# Shaping a minibinder against a bacterial SMI1/KNR4 family protein

The surface covered by this binder, on a bacterial SMI1/KNR4 family protein, consisted largely of loops. It included a tryptophan, a run of small residues leading to a histidine, and a tyrosine near two aspartates. The 63-residue minibinder met it mainly through its first and third helices.

Target sequence: MAYFENFDLTDFWDDDEYAKENYISAPPDDEMIKQIETQLGYKLPSSYIWLMKQHNGGVPHKTCYPTSVPTTWAEDHIAITGIYGIGFEKSYSLGGDTGSEFWLEEWEYPNIGVAIADTPTAGHNMIFLDYRECGPEGEPCVVQIDQENDYEITWVAKDFESFIRGLVHEDEFE

Starting binder sequence: MTKSEFSKILKKIYRSFIEEGLDLSIEEMAKKAKEILKENDIYDLGFTEADIATMFRHFERKQ

Folding the sequences together gives this model.
């Protein structure tokens, strides 16, 4: 199956020093992927794995996703800071010190899946892969969870590939 | 007030510190921003000085 077909990733990532220090790791091998999946208890989407093998975590240039309903970030969109990669080395990675288990354990985010991206809210909104309807080995959708508003869940995208394809520049919003 | 509106307010405060040439650490800026919000009756959405410092570190990368 082809992932991100006809999607131009040439300028997708903003690889500055901040992204390199906090998000970007070497491409994951299959052993690392299996270890992360076992630790988190969820099968990672194939589209996400494909993207991380191209560029393992990072900060995109396009940081916003339009929504048809208001969110606790904004009336018509959500925002991210960076996308978590597969590994243990970087703080903002699935297995890192501020990774998926950190948010579940230290910030009491509900265990409905995997924290896949952080947001410019100092952790008070987080982006999750949501496995509630598909089960831990299925294809999750993408949601925002608001820790300060009783962990309110806002649906964002039908899957990880759709989420990445739908990111737009902040300048699209007032 | 949304979190994005609050973020925009914090960006303006951050930029004012930089434009004024103040020699402040990120932590000092966060403390001062909290004082400015209080002095202007701007609700901080429960964000702490540490939360604001985290946001300022993100703003700094785009300098």
């Amino acid at each position: 199956m082809a992932y991100f077909e006809n999607f131009d990733l040439t300028d997708f990532w903003d690889d500055d020093e901040y992204a390199k220090e906090n998000y970007i790791s070497a491409p994951p091998d299959d052993e690392m992927i299996k270890q992360i999946e076992t630790q988190l208890g969820y099968k990672l989407p194939s589209s996400y794995i494909w993207l991380m093998k191209q560029h393992n975590g990072g900060v995109p240039h396009k940081t916003c996703y339009p929504t048809s309903v208001p969110t606790t970030w904004a009336e018509d969109h959500i925002a991210i800071t960076g996308i978590y990669g597969i590994g243990f080395e970087k703080s903002y990675s699935l297995g890192g010190d501020t990774g998926s288990e950190f948010w579940l354990e230290e910030w009491e985010y509900p265990n409905i899946g995997v924290a896949i991206a952080d947001t410019p809210t100092a952790g008070h909104n987080m982006i999750f892969l949501d496995y509630r309807e598909c089960g831990p080995e299925g294809e999750p959708c993408v949601v925002q969870i608001d820790q300060e508003n009783d962990y309110e869940i806002t649906w964002v995208a039908k899957d990880f590939e759709s989420f990445i394809r739908g990111l737009v520049h902040e300048d699209e919003f007032e | 007030m949304t979190k994005s509106e609050f973020s925009k307010i914090l960006k303006k405060i951050y930029r004012s510190f930089i434009e004024e040439g103040l020699d402040l650490s990120i932590e000092e800026m966060a403390k001062k921003a909290k004082e400015i919000l209080k002095e202007n009756d701007i609700y901080d959405l429960g964000f702490t000085e540490a939360d604001i410092a985290t946001m300022f570190r993100h703003f700094e990368r785009k300098q």

All structures and binding effects described here were computed, not measured in a laboratory. Each round changed the parent, meaning the best design so far, and was judged against it. Changed residues always belong to the binder.

## Round 1: K3->Q + D51->N

K3, in helix 1, formed a salt bridge with target D146, hydrogen-bonded to N125 and the T72 backbone, and lay against W73 and T121. D51, in helix 3, touched target A122 and hydrogen-bonded to H124.

The predicted effect on binding was strongly unfavorable, and the parent stayed. No reliable pose emerged, and neither lost charge could be blamed alone.

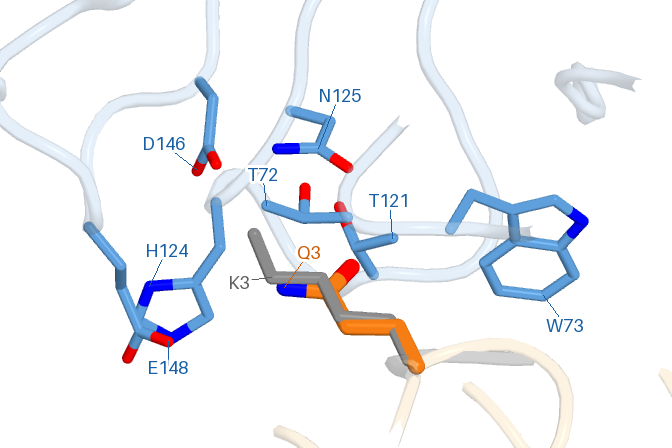
K3->Q, with the old side chain gray, the new one orange and target residues, including W73, N125 and D146, blue. Throughout, dashed lines are the polar contacts of just the one model drawn; the description keeps to bonds found in a majority of the models.

## Round 2: F47->L + D51->E

The binder's loop residue F47 rested on target T121 and H124, sharing that histidine with D51. The computed call was much weaker binding, so the pair was dropped. The binder could not be placed with confidence, leaving the cause open.

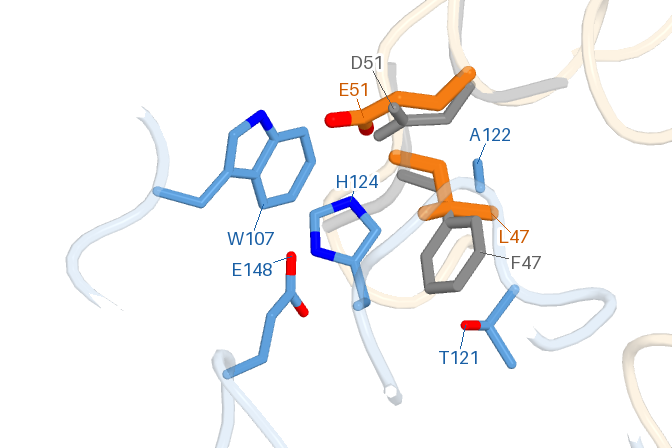
F47->L + D51->E, overlaid on the parent's pose near target T121, A122 and H124.

## Round 3: K3->E + F47->M

Both original residues touched target T121, and K3 also paired with D146. The short version: likely far worse binding, and neither change was kept. Glutamate might have repelled target D146, but there was no dependable pose to show it.

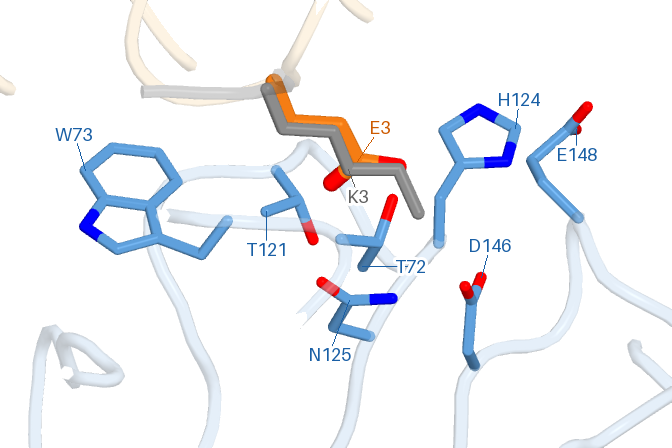
K3->E beside target W73, N125 and D146.

## Round 4: K3->M + R61->S

K3 paired with target D146, while R61, in helix 3, formed salt bridges with target D14 and D16 and leaned on Y18. The prediction was unfavorable, and the parent stood. Two positive charges facing acidic residues had gone together, but the uncertain pose prevented a firmer explanation.

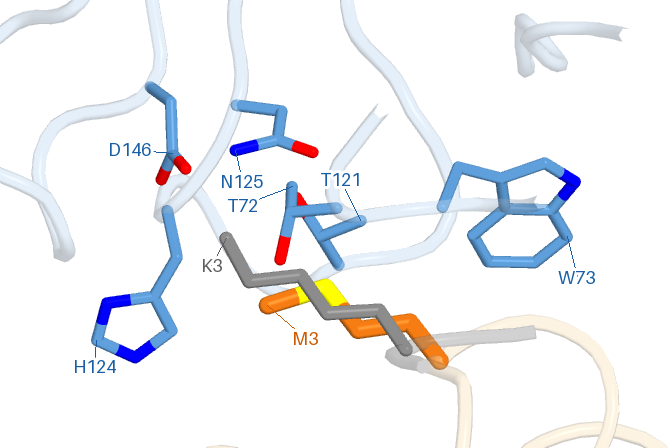
K3->M near target T72, W73 and D146.

## Round 5: F47->M

This change replaced only the ring lying against target T121 and H124. Modelled binding weakened, and F47 was retained. No trustworthy pose resulted, though a flexible chain plausibly fitted this spot less well than a flat, rigid ring.

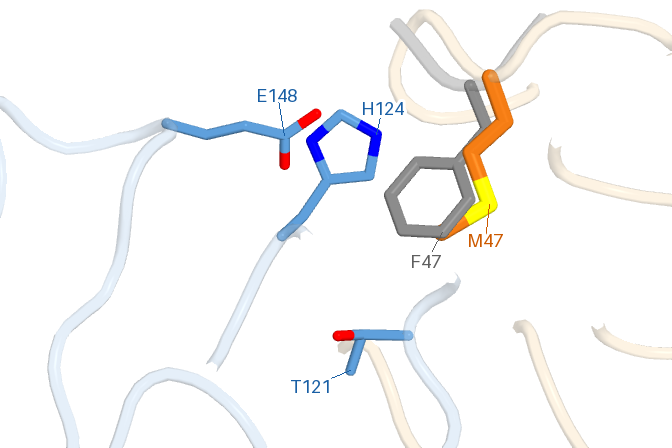
F47->M with target T121, H124 and E148.

## Round 6: K3->M + R61->K

The parent's K3 reached target D146, and its R61 reached D14 and D16. In short, binding was expected to be far worse, and both changes were discarded. Keeping a positive charge at position 61 did not rescue the design, and its placement was too uncertain to reveal why.

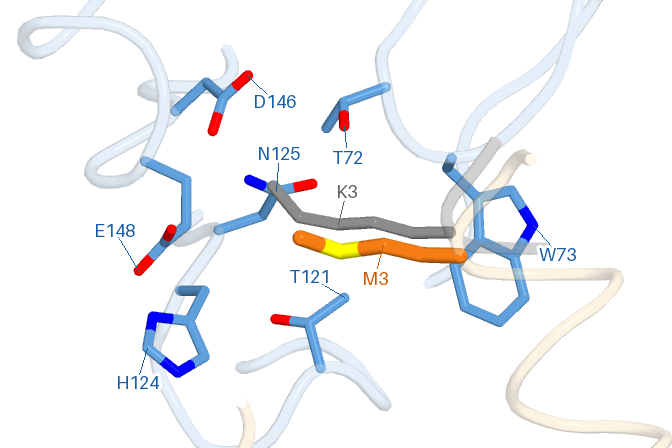
K3->M among target W73, H124, D146 and E148.

## Round 7: H58->Y

H58, in helix 3, hydrogen-bonded to target Y18 and sat against Y18 and T81. The predicted effect was favorable, and this design became the parent.

Y58 still touched both residues, added target P120, and exchanged the Y18 hydrogen bond for one to the T119 backbone. The longer aromatic side chain probably helped by reaching this loop.

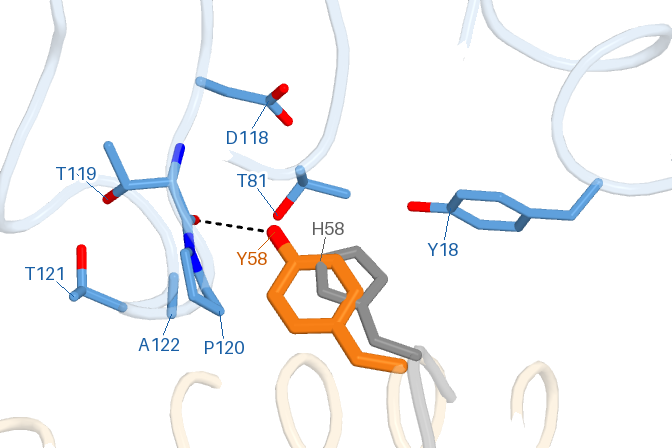
H58->Y with target Y18, T81, T119 and P120.

## Round 8: L45->F

L45, in a binder loop, only grazed target E148. The computed call was improved binding, and F45 was carried forward.

The ring itself merely brushed target H124 and E148. Elsewhere, binder K3 gained a hydrogen bond to the H124 backbone and binder M55 settled against P120 and T121, while D51 lost its packing on H124. The benefit may therefore have come indirectly, from how the binder sat.

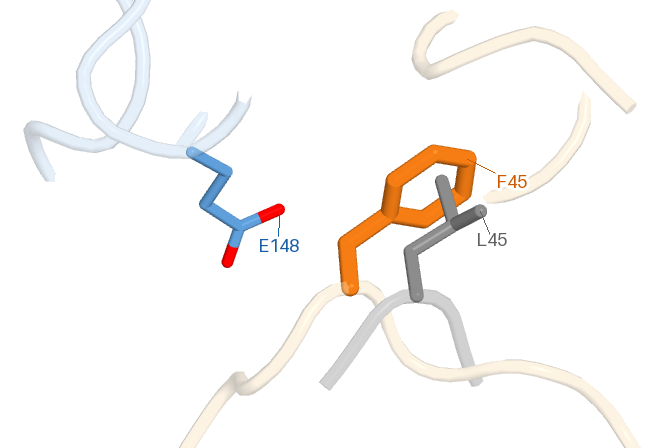
L45->F near target E148.

## Round 9: S4->Y + F47->A

S4, in helix 1, touched target W73 and hydrogen-bonded to its backbone; F47 covered target T121 and H124. In brief, predicted binding was far worse, and the parent remained. No credible pose was found. Losing the F47 ring was a reasonable suspect after round 5, but the bulky tyrosine could also have contributed.

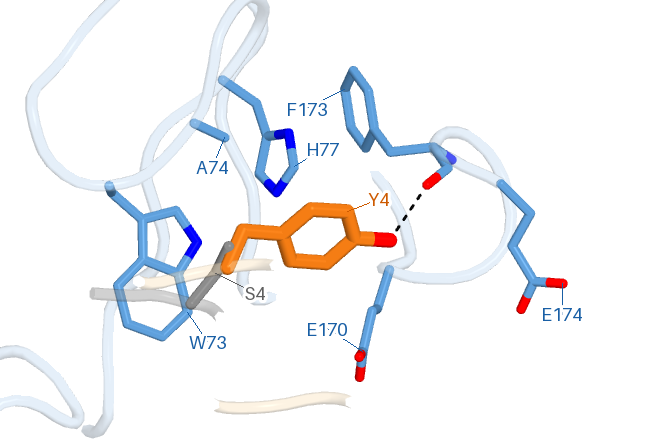
S4->Y near target W73, A74, H77 and E170.

## Round 10: S4->E + M55->Q

S4 held target W73, while M55, in helix 3, lay across target P120, T121 and A122. The prediction was favorable, and both changes entered the parent.

Q55 preserved that packing and added hydrogen bonds to the P120 and A122 backbones, something an amide can do far better than methionine. E4 kept the main-chain bond to target W73, touched A74 and hydrogen-bonded to H77, although it approached the similarly charged E170. Either set of new hydrogen bonds might explain the gain.

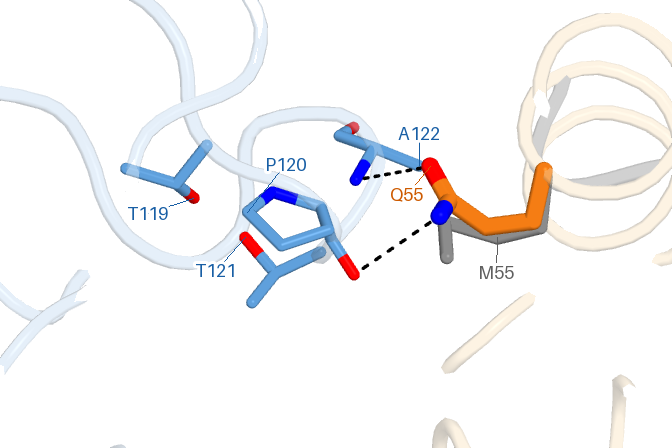
M55->Q against target T119, P120, T121 and A122.

## Round 11: F45->L

F45 made only glancing contact with target H124 and E148, and this change restored the starting leucine. Modelled binding weakened sharply, so F45 stayed.

L45 still skimmed E148, but hydrogen bonds from K3 to the target H124 backbone and from E4 to target H77 disappeared. This again suggested an indirect role for the ring, whose own contacts did not explain so large an effect.

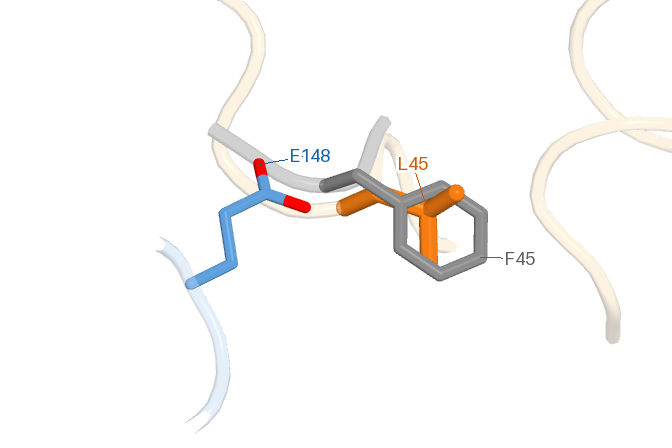
F45->L beside target E148.

## Round 12: R61->S

R61 bridged target D14 and D16 and touched Y18. The short version: likely no change in binding, and the parent was kept.

S61 retained the Y18 contact but lost both salt bridges. Neighboring binder K62 paired with target D16 instead, perhaps compensating.

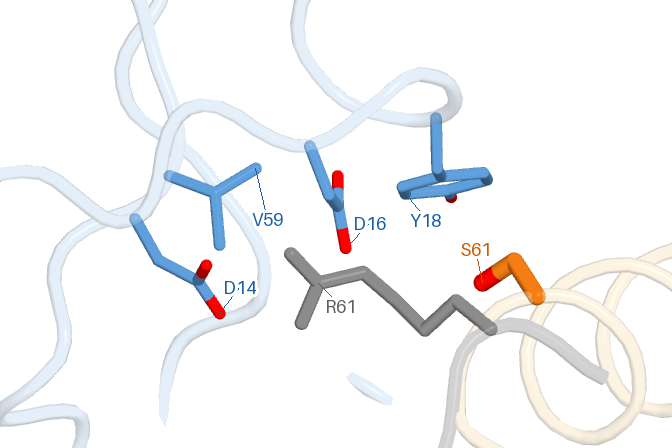
R61->S with target D14, D16 and Y18.

## Round 13: S7->Y

The small S7, in helix 1, rested against target W73. The computed effect was unfavorable, and serine remained.

Y7 reached both W73 and P120 of the target, but Q55 lost contact with P120, and K3 lost its T121 packing and H124 backbone bond. The large ring seemingly made its contacts at its neighbors' expense.

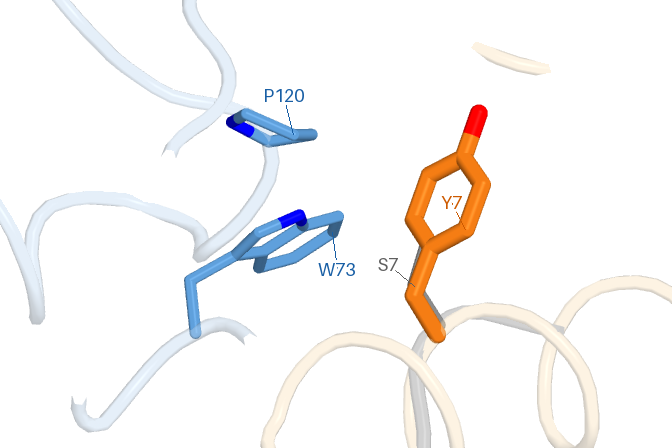
S7->Y with target W73 and P120.

## Round 14: D51->E

D51 touched target A122 and hydrogen-bonded to H124. Predicted binding was essentially unchanged, and the change was not adopted.

E51 kept those interactions and added packing against target W107 and H124, while K3 lost its bond to the H124 backbone. Gains and losses may have cancelled.

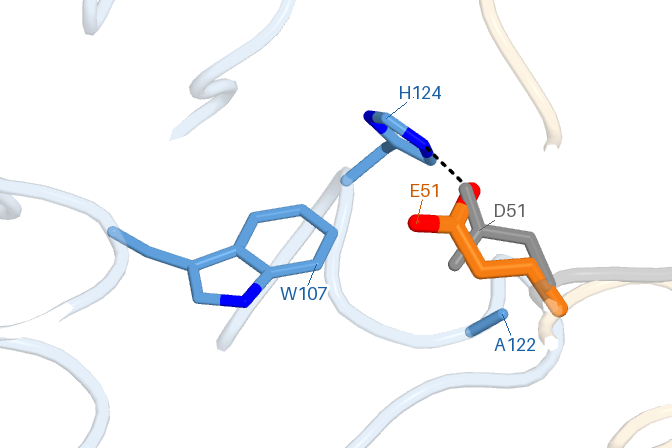
D51->E with target W107, A122 and H124.

## Round 15: K3->M

K3 had a salt bridge to target D146 and hydrogen bonds to N125 and the T72 and H124 backbones. In short, binding was expected to be about the same, and lysine stayed.

Of these, M3 kept only the main-chain bond to T72, but it nestled against target T72, W73, T121, H124 and E148. Nonpolar packing apparently offset the lost polar contacts. Rounds 4 and 6 had differed in both their parent and their accompanying change.

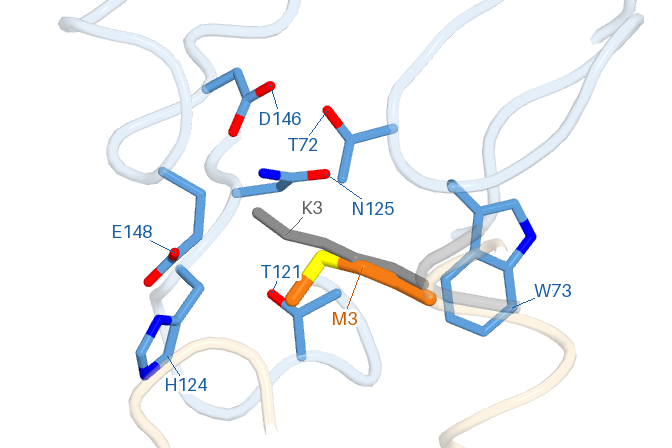
K3->M among target T72, W73, T121, H124 and E148.

## Round 16: R61->Y

R61 still paired with target D14 and D16 beside Y18. The predicted effect was roughly null, leaving the parent in place.

Y61 lay against Y18 and hydrogen-bonded to target E21, while binder K62 again took up D16. As in round 12, that neighbor may have made arginine dispensable.

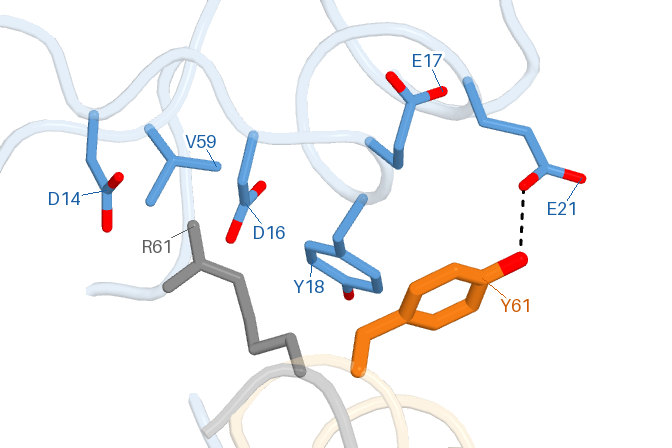
R61->Y near target D14, D16, Y18 and E21.

## Round 17: Q55->A

Q55 spanned target P120, T121 and A122, hydrogen-bonding to that loop's backbone. The computed call was much weaker binding, and glutamine was retained. No reliable pose remained, probably because alanine could offer neither the reach nor the side-chain hydrogen bonds.

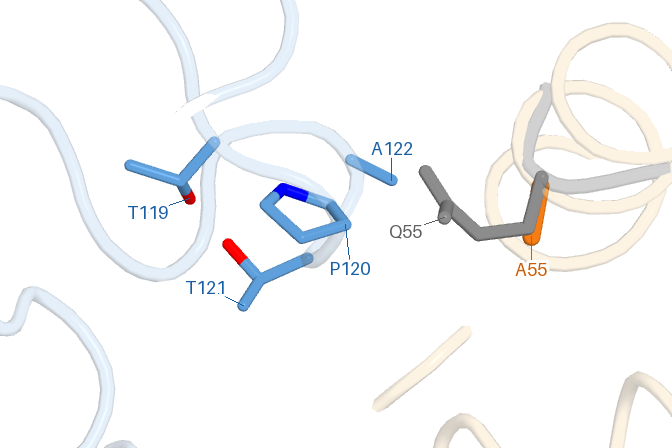
Q55->A, overlaid on the parent's pose beside target P120, T121 and A122.

## What this target wants from a binder

The best design came from round 10 and carried S4->E + L45->F + M55->Q + H58->Y. It was predicted to bind far better than the start, with a confidently modelled interface.

Final binder sequence: MTKEEFSKILKKIYRSFIEEGLDLSIEEMAKKAKEILKENDIYDFGFTEADIATQFRYFERKQ

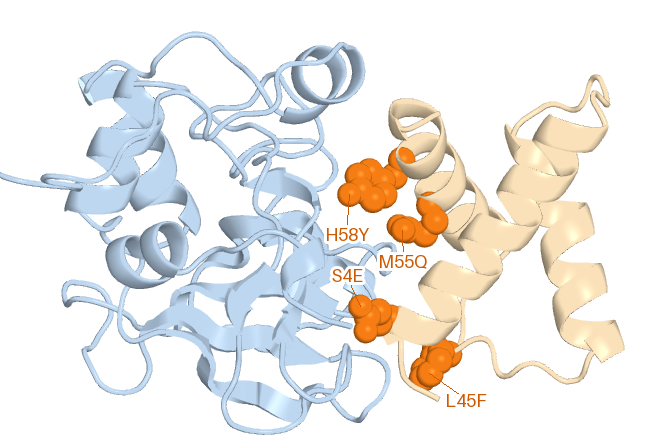
The final complex, with the target pale blue, the binder pale orange and side chains differing from the start as orange spheres.

The predictions favored close engagement of the target loop from T119 to H124. On the binder, that meant tyrosine at 58, also touching target Y18 and T81, and a long side chain at 55, where glutamine could bond to the loop's backbone. Phenylalanine was preferred at 47 and also at 45, despite its scant contact there. Either acidic residue served at 51, facing target H124.

Around target W73, the predictions favored a small serine at binder position 7 and accepted glutamate at 4, although its contribution was never isolated. In the final parent, position 3 tolerated methionine and position 61 tolerated serine or tyrosine, each tried alone.

The predictions argued against a bulky ring at 7, truncation at 55, loss of either phenylalanine and, at least in the starting design, replacing K3 and R61 together.